# Designing an antibody Fv against ThiS

The target is the sulfur carrier protein ThiS from Endozoicomonadaceae.

Target sequence: MNILVNNQSVSLDKDTTLTGLLKHLKQPQSSIALAVNQQVISRSLWDTHTIKESDHITLITATAGG

Starting Fv, with VH and VL each numbered sequentially: VH: QVQLQQSGTELVMPGASVKMSCKASGYTFTSYVMHWVKQRPGQGLEWIGSIFPGYGAISHNEKFKGKATLTVDESSSTAYMQLSSLTSEDSAVYFCSRGGINPYILEYWGQGTSVTVSS VL: DIVLTQSPAILSVSPGERVSFSCRASQNIDEYLHWYQQRTNESPRLIIKYADELESGIPSRFSGSGSGTDFTLSINSVESEDIADYYCQQSSDSPITFGGGTKLELK

Every structure here is a prediction, and every binding outcome is inferred from those structures rather than measured.

## CDR-H2 and CDR-L3

With VH S50L applied to the starting design, binding is predicted to be reduced. This CDR-H2 change replaces a small hydroxyl side chain with a larger, nonpolar one. Neither design docks convincingly, so no contact can explain the loss, and the start remains the parent for the next step.

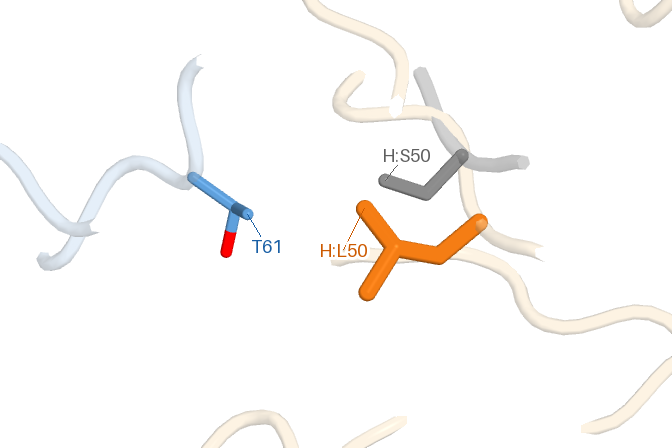
VH S50L beside target Thr61, with the old side chain in gray, the new one in orange and the target in blue. Only one of the repeated predictions is pictured each time, with dashes for its possible hydrogen bonds; the description keeps to bonds found in a majority of the models.

The VL S94F variant, with an aromatic ring added to CDR-L3, is expected to underperform the parent. Again there is no reliable complex to interpret, and Ser94 stays.

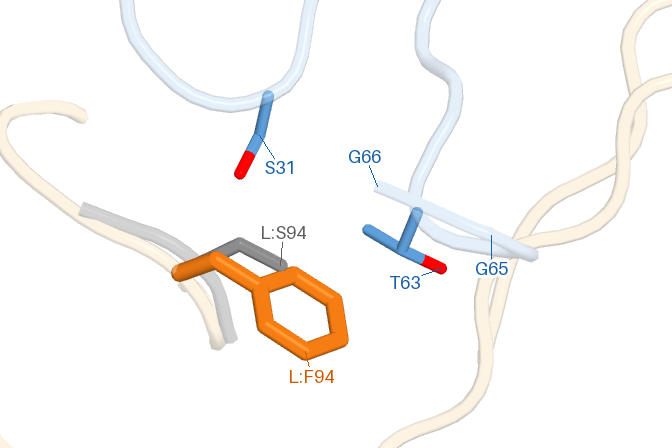
VL S94F with target Ser31, Thr63, Gly65 and Gly66.

## CDR-H1 and the target's asparagine loop

Benchmarked against the parent, VH S31G ranks higher for predicted binding. A credible complex now appears, in which the backbone of VH Gly31 hydrogen-bonds to target Asn7. Removing the side chain may help CDR-H1 settle against this loop. The variant becomes the parent.

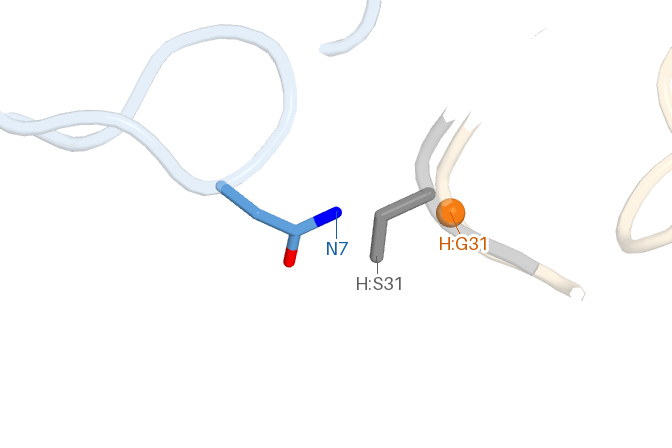
VH S31G with target Asn7.

Predicted affinity after VH Y32D is about unchanged. The tyrosine packs against target Asn7, while the aspartate keeps that contact and hydrogen-bonds to Asn6 and Asn7. Other contacts shift: VH Tyr27 and Thr28 engage Asn7, but VH Gly31 lets go of it, and the backbone of VH Ile101 trades target Asn6 for Gln27. Gains and losses appear to cancel, and Tyr32 is retained.

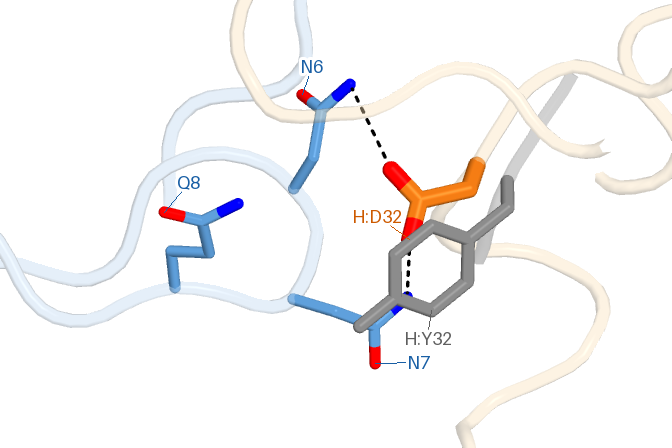
VH Y32D with target Asn6, Asn7 and Gln8.

## CDR-H3 and CDR-L3

With VH G100R applied, modelled binding is sharply reduced. In the parent, this CDR-H3 glycine hydrogen-bonds through its backbone to target Asn6; with arginine, no dependable pose is found. A long, charged side chain probably cannot fit where the main chain comes so close. Gly100 stays.

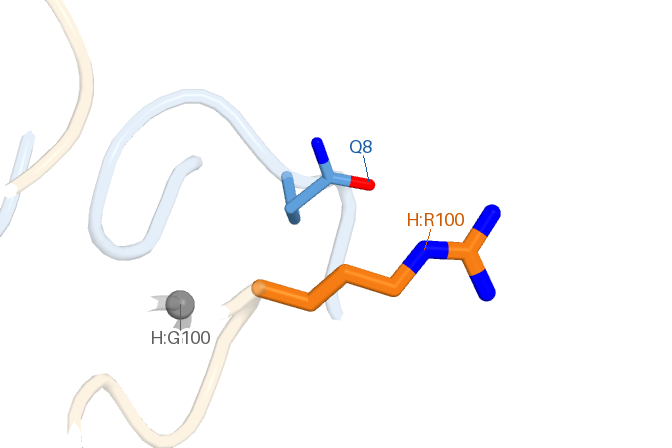
VH G100R with target Gln8.

The VL S91E variant is predicted to fall far short of the parent. The CDR-L3 serine only grazes target Pro28, yet glutamate leaves the docking uncertain. A larger, charged group may be hard to accommodate beside a proline, which offers it no hydrogen-bond donor. The change is dropped.

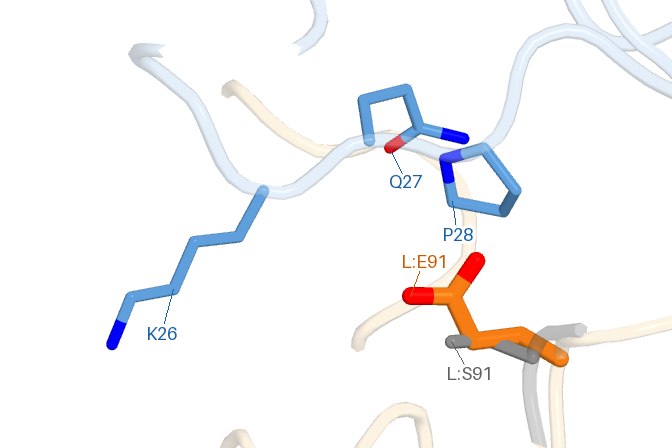
VL S91E, laid onto the parent's pose, with target Lys26, Gln27 and Pro28.

## CDR-H2 and CDR-H1

Against the parent, VH S59Y ranks far lower for predicted binding. The CDR-H2 serine lies against target Thr61 and Ala62, whereas the tyrosine variant has no trustworthy pose. The ring is plausibly too bulky for this close approach, and Ser59 is kept.

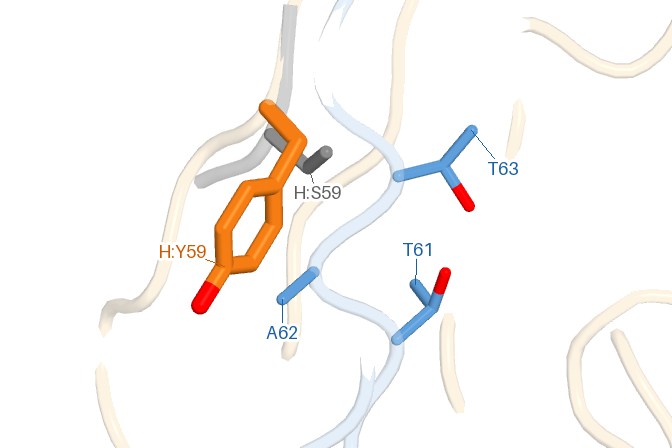
VH S59Y with target Thr61, Ala62 and Thr63.

Computed affinity after VH G31N is greatly reduced. The glycine's backbone bond to target Asn7 disappears along with any well-defined complex. As with the original serine, a polar side chain here does not secure docking in this background, perhaps because it alters the loop's preferred shape. Gly31 stays.

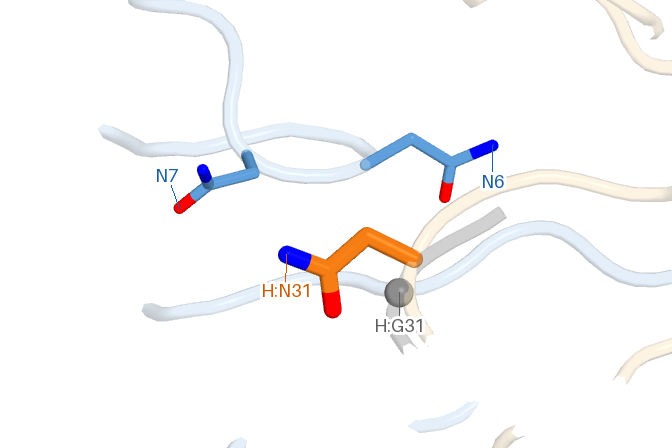
VH G31N with target Asn6 and Asn7.

## The strand carrying target Thr61

With VH S50Q applied, binding is expected to be much weaker. In the current parent, VH Ser50 hydrogen-bonds to target Thr61. Glutamine can also form hydrogen bonds, but gives no convincing complex. Since leucine also fared worse, the likely requirement is a short side chain, and serine remains.

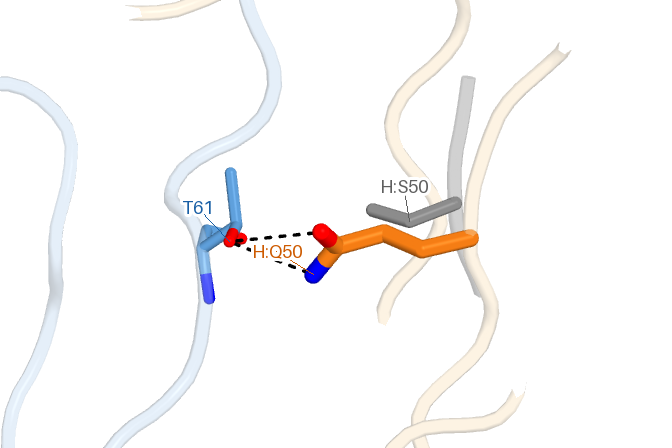
VH S50Q with target Thr61.

The VH V33D variant is predicted to outperform the parent. Valine at this CDR-H1 position only packs against target Thr61. Aspartate packs against Ile60 and Thr61 and hydrogen-bonds to both the backbone and side chain of Thr61, as VH Ser59 now does too. VH Tyr32 gains contact with target Asn6, although the backbone bonds from VH Gly31 and Ile101 to the asparagine loop are lost, as is VH Tyr55's contact with target Thr58. Satisfying the strand's polar groups seems to outweigh these losses, and Asp33 is carried forward.

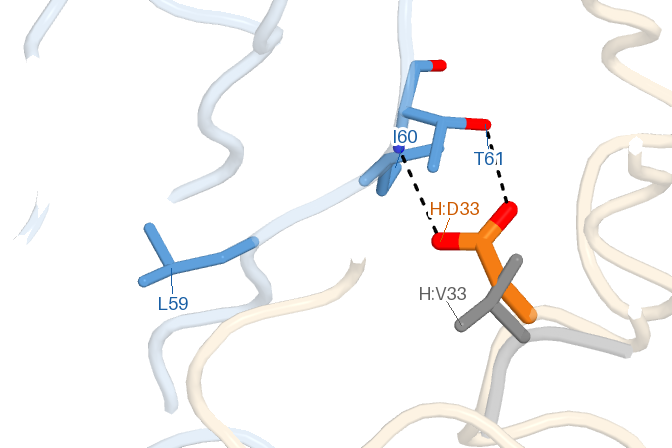
VH V33D with target Leu59, Ile60 and Thr61.

## The asparagine loop from CDR-H1

Benchmarked against this new parent, VH G31T ranks about equally for predicted binding. Glycine now only brushes target Asn6 and Asn7, while threonine packs against Asn7 and bonds to Asn6 through its backbone. VH Thr28 and Tyr32 also gain hydrogen bonds, to target Asn7 and Gln8 respectively. These additions bring no clear benefit, so Gly31 stays. Glycine is evidently not essential here, possibly because VH Asp33 now steadies the complex.

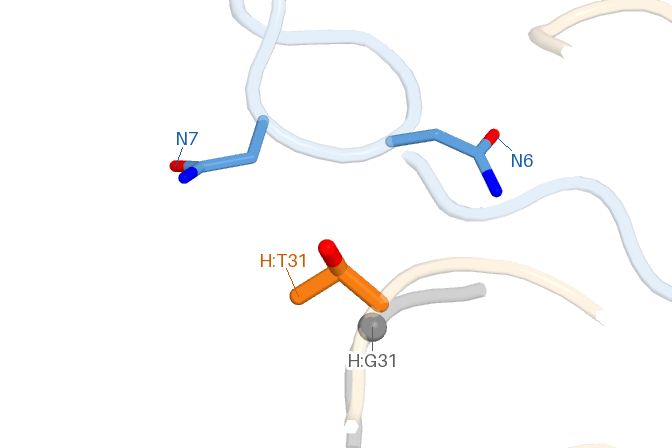
VH G31T with target Asn6 and Asn7.

## CDR-L3 and CDR-L1

Predicted affinity after VL S94A is improved. The serine makes only glancing contact with target Ser31 and Thr63, whereas the alanine's backbone hydrogen-bonds to target Ser31. Shedding the hydroxyl may let the main chain approach, and a preference for small size would also fit the earlier phenylalanine result. Ala94 joins the parent.

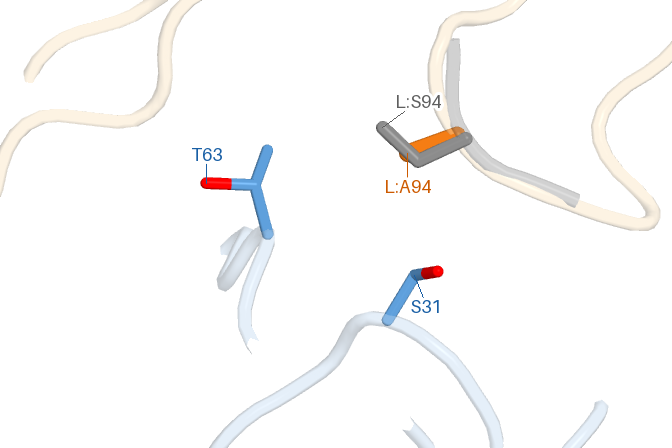
VL S94A with target Ser31 and Thr63.

With VL E31Q applied, binding is presumably maintained, as the prediction hardly moves. Both residues at this CDR-L1 position lie at the fringe of target Lys26. The glutamate forms no salt bridge, which may explain why removing its charge matters little. Glu31 is retained.

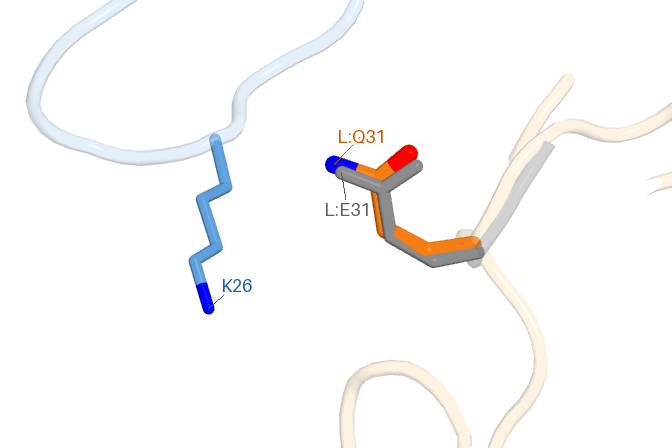
VL E31Q with target Lys26.

## Around target Ile60

The VH Y55N variant is expected to underperform the parent. The CDR-H2 tyrosine covers target Ala35 and Ile60, nonpolar residues on the strands, while asparagine scarcely reaches Ile60. The smaller, polar side chain probably leaves this patch exposed, and Tyr55 stays.

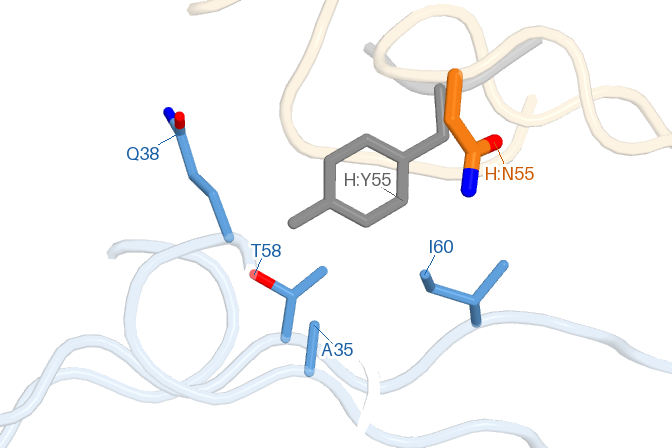
VH Y55N with target Ala35, Gln38, Thr58 and Ile60.

Compared with the parent, VH D33I ranks far lower for predicted binding. Isoleucine cannot make the aspartate's hydrogen bonds to target Thr61, and the docking becomes unreliable. Together with valine, it suggests that this position needs a polar partner for Thr61, even with the nonpolar Ile60 close by. Asp33 is kept.

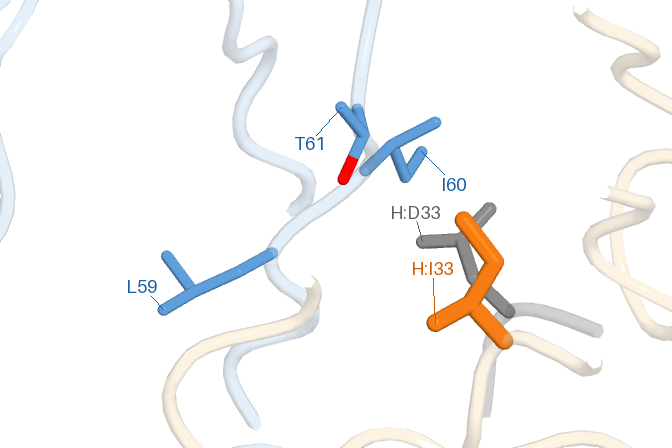
VH D33I with target Leu59, Ile60 and Thr61.

## CDR-L2 and target Lys26

Modelled affinity after VL Y50H is greatly improved. Tyrosine packs against target Lys26, just beyond a helix. Histidine preserves that packing and adds a hydrogen bond to the lysine's backbone, presumably because its shorter ring places a nitrogen within reach. VH Asn102 also gains a bond to the backbone of target Leu25, and framework residue VH Lys65 to that of target Gly65. Some packing is lost, including VH Asp33 on target Ile60 and VH Pro103 on target Thr61, so the benefit may reflect a wider adjustment of the interface. His50 is adopted.

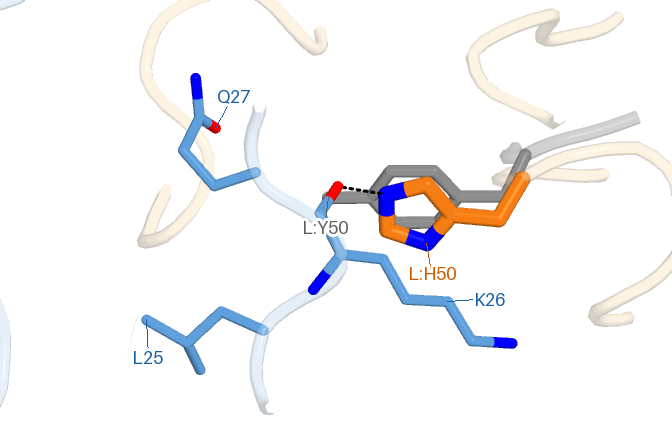
VL Y50H with target Leu25, Lys26 and Gln27.

## What ThiS asks of a binder

The best design combines VH S31G and V33D with VL S94A and Y50H. Its predicted binding is far better than that of the start, and its interface is modelled with confidence.

Final Fv: VH: QVQLQQSGTELVMPGASVKMSCKASGYTFTGYDMHWVKQRPGQGLEWIGSIFPGYGAISHNEKFKGKATLTVDESSSTAYMQLSSLTSEDSAVYFCSRGGINPYILEYWGQGTSVTVSS VL: DIVLTQSPAILSVSPGERVSFSCRASQNIDEYLHWYQQRTNESPRLIIKHADELESGIPSRFSGSGSGTDFTLSINSVESEDIADYYCQQSSDAPITFGGGTKLELK

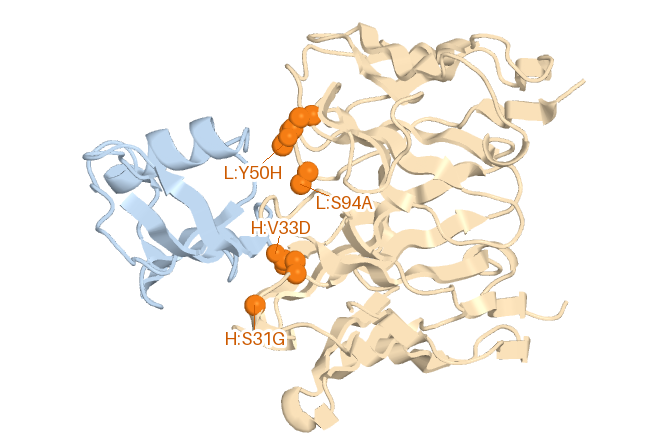
The final complex, with the target in pale blue, the Fv in pale orange and the side chains that differ from the start as orange spheres.

The predictions favor short, polar side chains around target Thr61, where VH Asp33, Ser50 and Ser59 all form hydrogen bonds. Beside them they favor aromatic cover for target Ile60 and Ala35, supplied by VH Tyr55, with VH Phe52 also lying against Ile60. In CDR-H3, Ile101 packs on target Val5 and Leu25, Pro103 on Leu59 and Ile60, and Tyr104 on Ile32, though no step tests these positions.

At target Lys26, the models prefer a compact ring that can both pack and bond to the backbone, as VL His50 does, alongside packing from VL Tyr32 and a salt bridge from VL Glu53. They also favor glycine at VH 100 and alanine at VL 94, although neither makes a notable contact in the final complex. Along the asparagine loop, glycine suits VH 31 and threonine is tolerated alongside VH Asp33, but extra hydrogen bonds there bring no clear gain.

The changes to avoid, according to these predictions, are added bulk at VH 50, VH 59 or VL 94, long charged side chains at VH 100 or VL 91, asparagine at VH 31 or VH 55, and a nonpolar residue at VH 33 facing target Thr61.